# Mutating a minibinder against a DUF2958 domain

Target, a bacterial DUF2958 domain-containing protein: MFSTLRHFINISQLSSLQSYLAGEERQYFLSLLKDLENRILHMPTPYETTEQGIAAPVSLHYFKGGSDWYIVEKDSSGEQLQAFGYACLNGDKINAEMGYINIEELIKCDVEFDLYWTPTALRNVIDKKYITIEESSYETYEEADLI

Starting binder: MREIIIEALRRMGMSEKVIEVAVKQMEEYSGLTDEEAKEAVREVEKKIAKGHPPDPHLLLVALLKMR

The site on the target spans a helix and adjoining loops around T49 to I54, strands bearing E73, F84 and E97 to Y100, and a flank around L122 and I126. All structures and outcomes here come from computation, and none from experiment.

Each mutant is made from the best design so far, the incumbent, and compared with it. Mutated positions always belong to the binder.

## Polar contacts of the helices

Q: In helix 3, binder K47 forms a salt bridge with target E97 and a hydrogen bond to the M98 backbone. In helix 4, binder P56 touches target T50. What follows from K to R at position 47 and P to A at position 56?

A: Predicted affinity is far lower, and no reliable pose emerges. Arginine keeps the charge but changes its geometry, while alanine relaxes proline's backbone constraint. Either might be responsible.

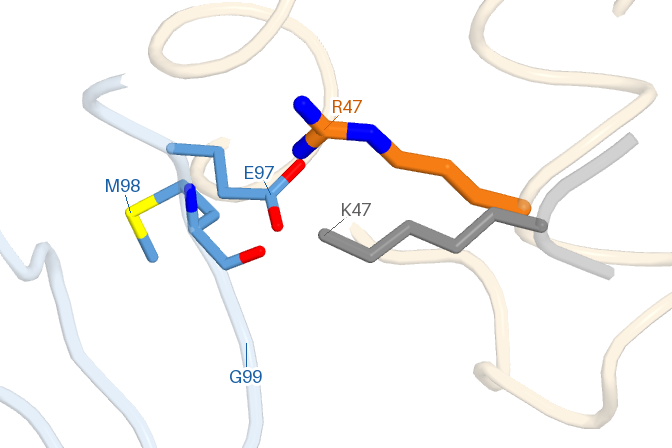
K to R at position 47, overlaid on the incumbent's pose near target E97 and M98, with the old side chain gray, the new one orange and the target blue. Throughout, dashed lines are the polar contacts of just the one model drawn; the text counts only contacts that most of the models share.

Q: Binder Q25, in helix 2, hydrogen-bonds to the backbone of target Q52 and I54. Binder H57, in helix 4, hydrogen-bonds to target T49 and G53 and contacts F84 and M98. What about Q to K at position 25 with H to Q at position 57?

A: The pair is expected to hurt badly, leaving the binder's placement uncertain. Changing two hydrogen-bonding residues together may loosen its hold on the target backbone.

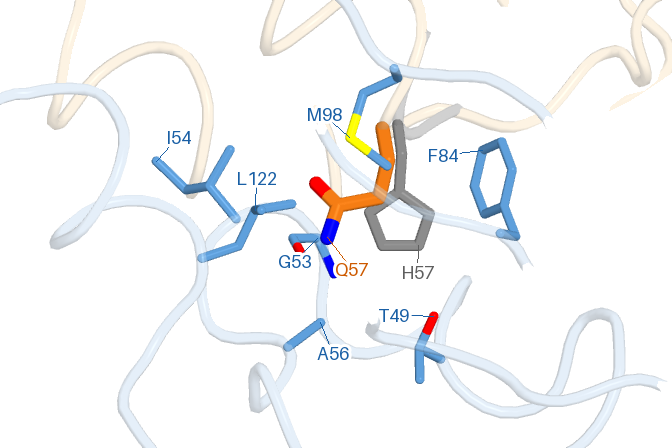
H to Q at position 57, overlaid on the incumbent's pose near target T49, G53 and M98.

Q: Binder K17, in helix 2, makes a salt bridge with target E51. How does Y to replace it fare, that is, K to Y at position 17?

A: This mutant is predicted to bind more weakly. Tyrosine still touches target E51 but cannot pair with its charge, a loss that small gains elsewhere apparently fail to offset.

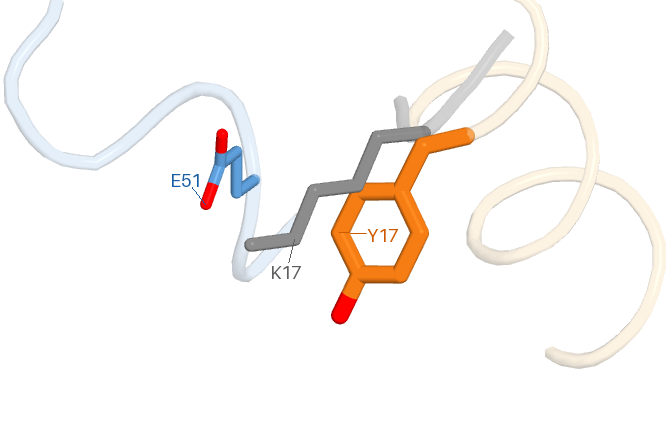
K to Y at position 17, beside target E51.

## Helix 4 and its neighbours

Q: Binder D55, in the loop before helix 4, touches target F84 and lies near the like-charged E73. Binder L64, in helix 4, rests on target R123 and I126. What do D to E at position 55 and L to Y at position 64 do?

A: Predicted affinity drops steeply, with no dependable pose. Glutamate retains the negative charge and tyrosine adds bulk, and their effects cannot be separated.

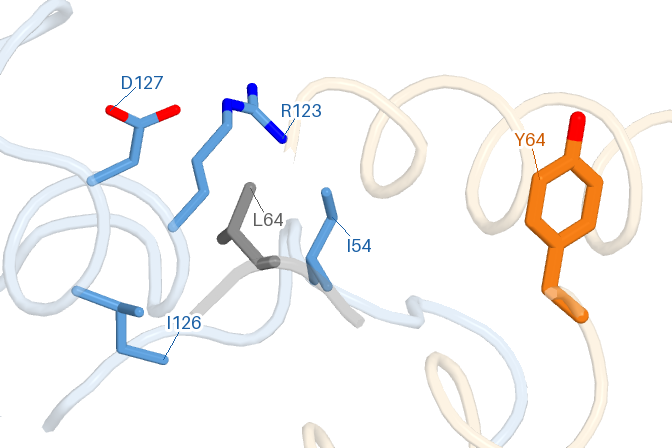
L to Y at position 64, overlaid on the incumbent's pose near target R123 and I126.

Q: Binder H52, in the same loop, lies against target F84 and Y100. What if H to V at position 52 accompanies L to E at position 64, the leucine beside target I126?

A: The combination is expected to hurt, and the complex is not modelled with confidence. Losing a ring or placing charge against a nonpolar side chain could each explain it.

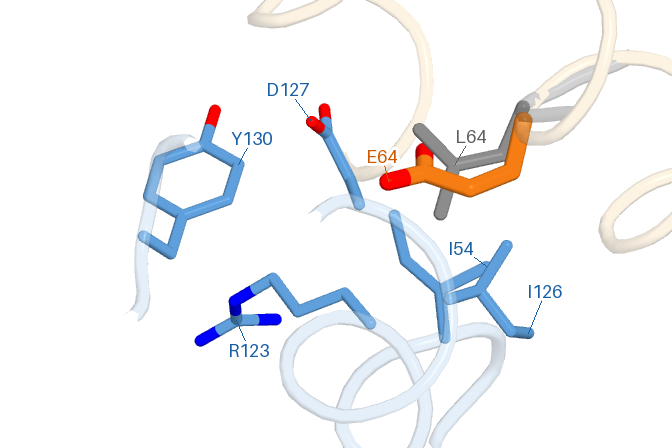
L to E at position 64, overlaid on the incumbent's pose near target R123 and I126.

Q: Binder Y29, in helix 2, only grazes target I54. What is the effect of Y to H at position 29?

A: Predicted affinity is about the same. Histidine is just as peripheral, so there is probably little to gain or lose.

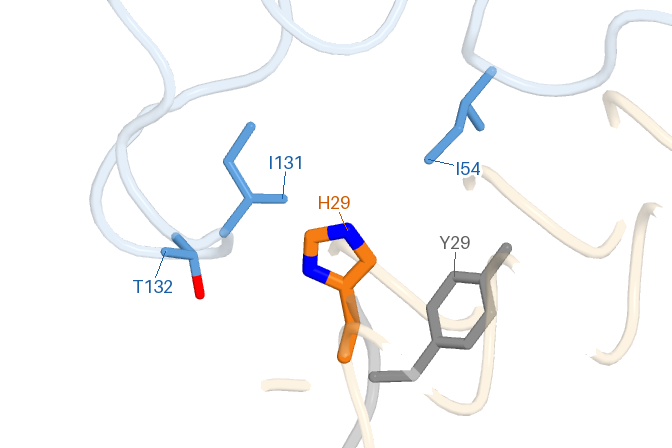
Y to H at position 29, near target I54.

Q: Binder V21, in helix 2, contacts target E51 and Q52, while binder L60, in helix 4, covers target G53 and I54. What comes of V to Y at position 21 and L to E at position 60?

A: Much weaker binding is predicted, without a trustworthy pose. Tyrosine may crowd valine's space, and glutamate would pay to shed water against a nonpolar patch.

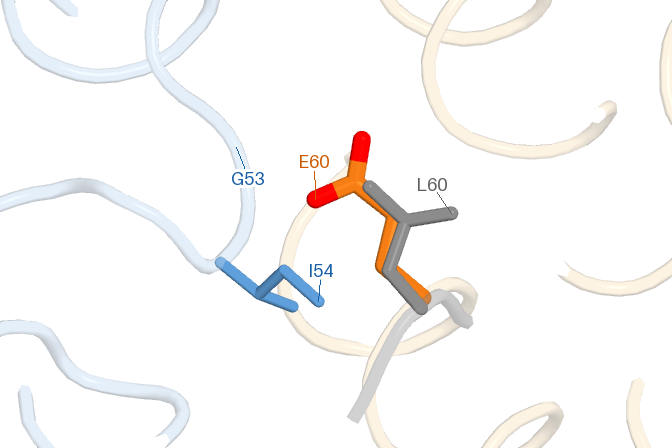
L to E at position 60, near target G53 and I54.

Q: Binder H52 and D55 both touch target F84. How do H to L at position 52 and D to I at position 55 fare?

A: They are expected to hurt greatly, and the binder finds no clear placement. Isoleucine removes the like charge near target E73, but two aliphatic side chains may suit this partly polar surface poorly.

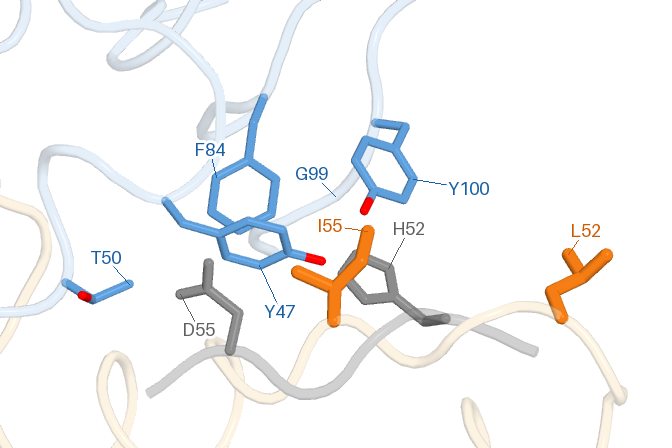
D to I at position 55 and H to L at position 52, overlaid on the incumbent's pose near target F84 and Y100.

Q: Binder H57 hydrogen-bonds to target T49 and G53. What happens with H to F at position 57 alone?

A: Predicted affinity is far lower, and the pose becomes unreliable. Phenylalanine keeps a ring but is larger and cannot make those bonds, suggesting that this spot needs a polar group.

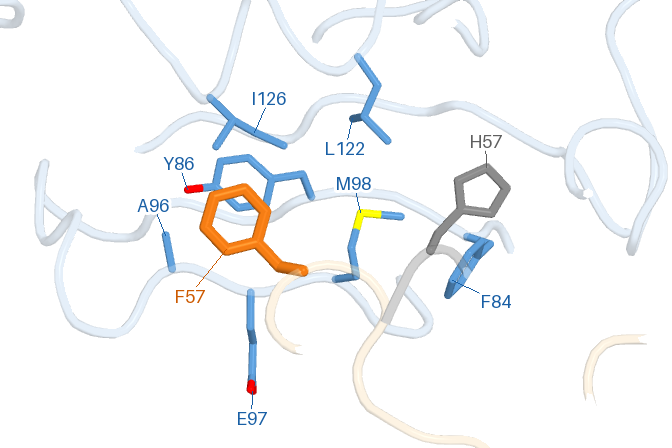
H to F at position 57, overlaid on the incumbent's pose near target F84, M98 and L122.

## Helix 2 along target T50 to I54

Q: Binder V18 touches target T50 and E51, and binder Q25 bonds to the backbone just beyond. What about V to E at position 18 with Q to M at position 25?

A: The mutant is predicted to bind much more weakly and has no convincing pose. Glutamate may repel target E51, while methionine lacks the amide that bonds to the backbone.

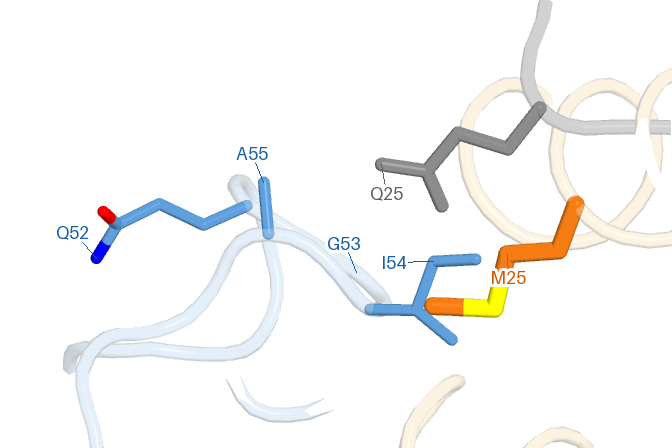
Q to M at position 25, overlaid on the incumbent's pose near target Q52, G53 and I54.

Q: Binder E28, in helix 2, leans on target I54, and the loop's P54 brushes target Y47. What results from E to D at position 28 and P to A at position 54?

A: Predicted affinity is lower. The shorter aspartate loses steady contact with the target, while alanine still brushes target Y47. Lost reach or a more flexible loop could be the cause.

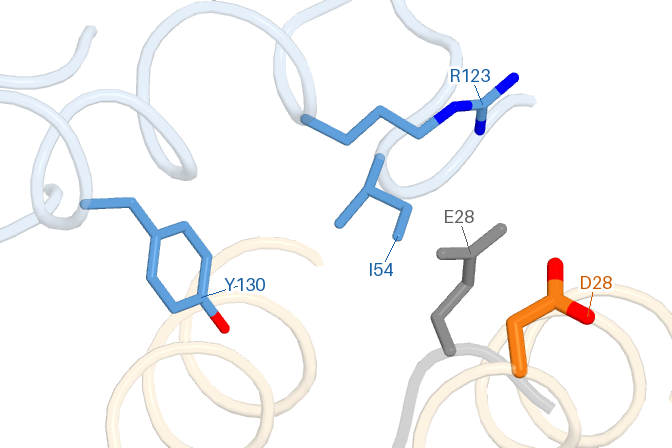
E to D at position 28, near target I54 and R123.

Q: Binder Q25 bonds to the target backbone, and binder L58, in helix 4, sits on target F84 and M98. What do Q to E at position 25 and L to R at position 58 bring?

A: A large drop in affinity is predicted, with no secure pose. Glutamate cannot donate hydrogen bonds as glutamine does, and arginine brings charge to a hydrophobic patch. Both are plausible costs.

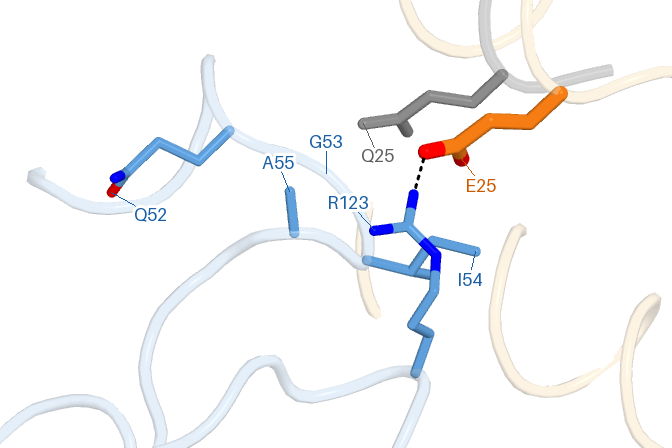
Q to E at position 25, near target Q52, G53 and I54.

## The loop and helix 4 over the target's strands

Q: Binder H52 touches target F84 and Y100, whereas A62 in helix 4 has no lasting target contact. What follows from H to Y at position 52 and A to T at position 62?

A: This mutant is predicted to bind more tightly and becomes the incumbent. Tyrosine lies on target E97 and G99 and hydrogen-bonds to E97, while threonine stays off the target. A broad ring over glycine's exposed backbone is the likelier cause, though neither mutation is tested alone.

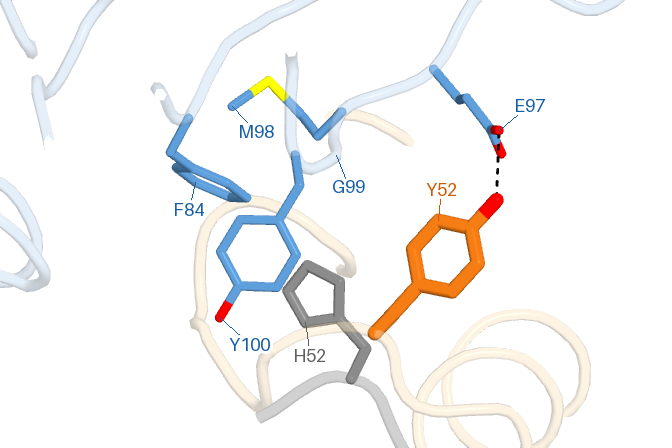
H to Y at position 52, near target E97, G99 and Y100.

Q: Binder H57 now touches target T49, G53, F84, M98 and L122 and bonds to the G53 backbone. What does H to Q at position 57 do by itself?

A: Predicted affinity is essentially unchanged, so histidine stays. Glutamine hydrogen-bonds to target T49 and G53, apparently filling the polar role that phenylalanine cannot. This casts suspicion on the lysine at position 25 in the earlier pair, although the background differs.

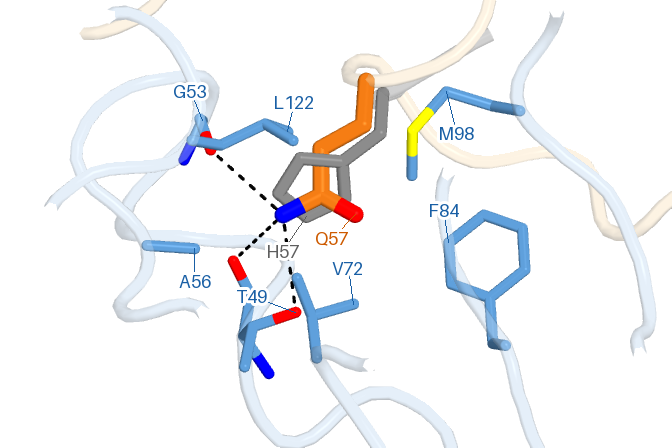
H to Q at position 57, among target T49, G53, M98 and L122.

Q: The binder's loop residue P53 contacts target F84 and Y100, and binder L64 contacts target R123 and I126. What about P to I at position 53 with L to F at position 64?

A: These mutations are expected to hurt severely, and no firm pose is found. Both stay nonpolar, so the problem may be shape or the loss of proline's rigidity.

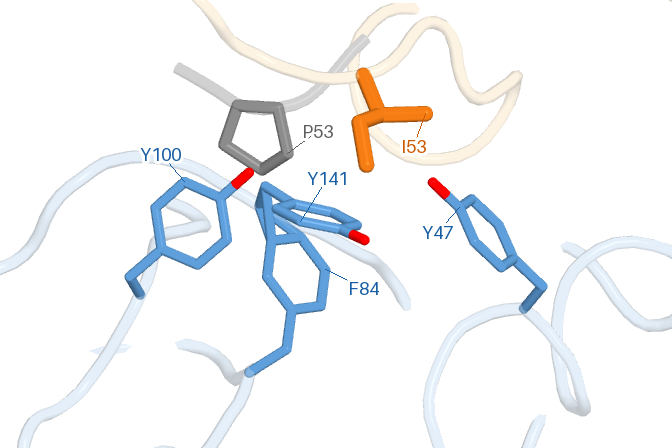
P to I at position 53, near target F84 and Y100.

Q: Binder D55 now touches target Y47 and F84, still close to the acidic E73. What is the effect of D to N at position 55?

A: Predicted affinity is much higher, making this the incumbent. Asparagine keeps both aromatic contacts and, in later modelling, hydrogen-bonds to target E73. It probably relieves repulsion while preserving size and polarity, a combination that glutamate and isoleucine do not offer.

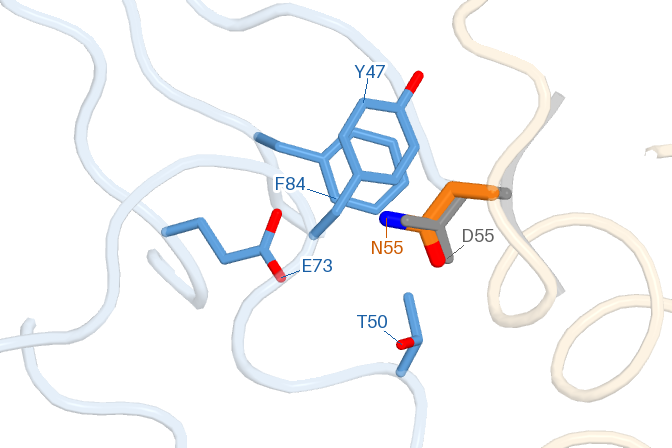
D to N at position 55, near target Y47, E73 and F84.

Q: Binder Y29 now rests on target I54, and binder Y52 covers target E97 and G99, bonding to E97. What comes of Y to H at position 29 and Y to F at position 52?

A: The pair is expected to help, and both mutations are carried forward. The rings keep their packing partners despite the lost hydrogen bond, and binder M14 and V18 gain contact with target Y47 as K17 leaves target E51. The hydroxyl at position 52 seems dispensable, but the contacts do not clearly explain the gain.

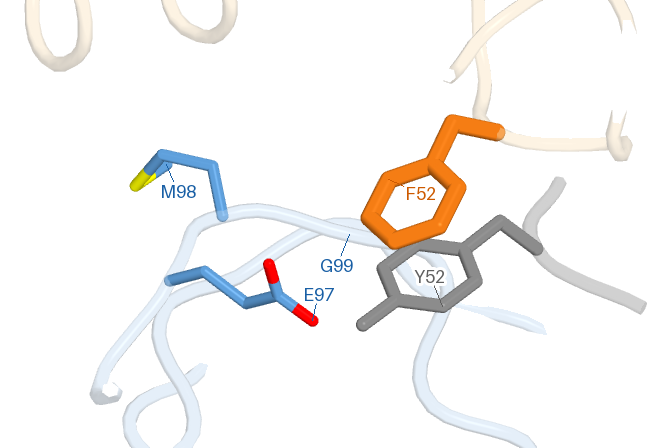
Y to F at position 52, beside target E97, M98 and G99.

Q: Binder N55 touches target Y47 and F84 and bonds to E73. Binder K65, in helix 4, bonds to the backbone of target I94 and A96 and touches Y130. How do N to M at position 55 and K to E at position 65 fare?

A: Binding is predicted to be far weaker, so neither is kept. Methionine adds contact with target T50 but loses the E73 bond, and glutamate trades the backbone bonds for one to target Y86. Either loss of a hydrogen-bond donor may matter.

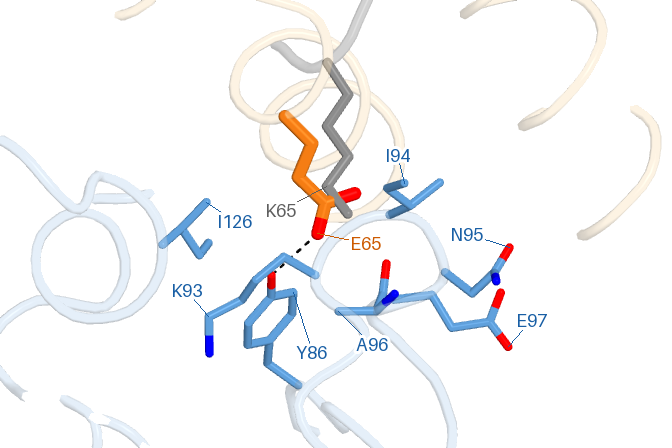
K to E at position 65, near target Y86, I94 and A96.

## The whole interface

The best design carries H29, F52, N55 and T62. It has a confidently modelled interface and is predicted to bind far more tightly than the start.

Final binder: MREIIIEALRRMGMSEKVIEVAVKQMEEHSGLTDEEAKEAVREVEKKIAKGFPPNPHLLLVTLLKMR

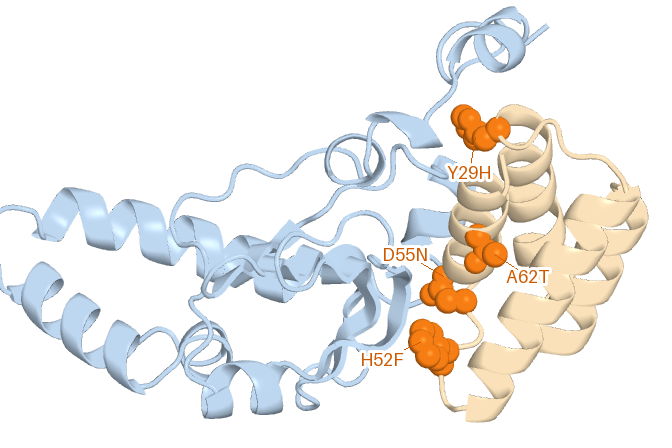
The final complex, with the target pale blue, the binder pale orange and side chains that differ from the start as orange spheres.

The clearest preferences come from single mutations. The predictions favor a small, neutral amide at binder position 55, beside target E73, and a hydrogen-bonding histidine or glutamine at position 57, against target T49 and G53. They disfavor an acid at 55 and phenylalanine at 57. Lysine is preferred to tyrosine at position 17 in the starting design, though its salt bridge is absent from the final model.

Paired mutations give less certain guidance. They favor phenylalanine or tyrosine at position 52, over target G99, rather than valine or leucine. They also favor keeping binder Q25 and K65 for hydrogen bonds to the target backbone, K47 opposite target E97, and the prolines at 53, 54 and 56. Binder V18, V21, L58, L60 and L64 appear best left moderately sized and nonpolar, since every mutant that puts a charge or an aromatic ring there is predicted to bind more weakly.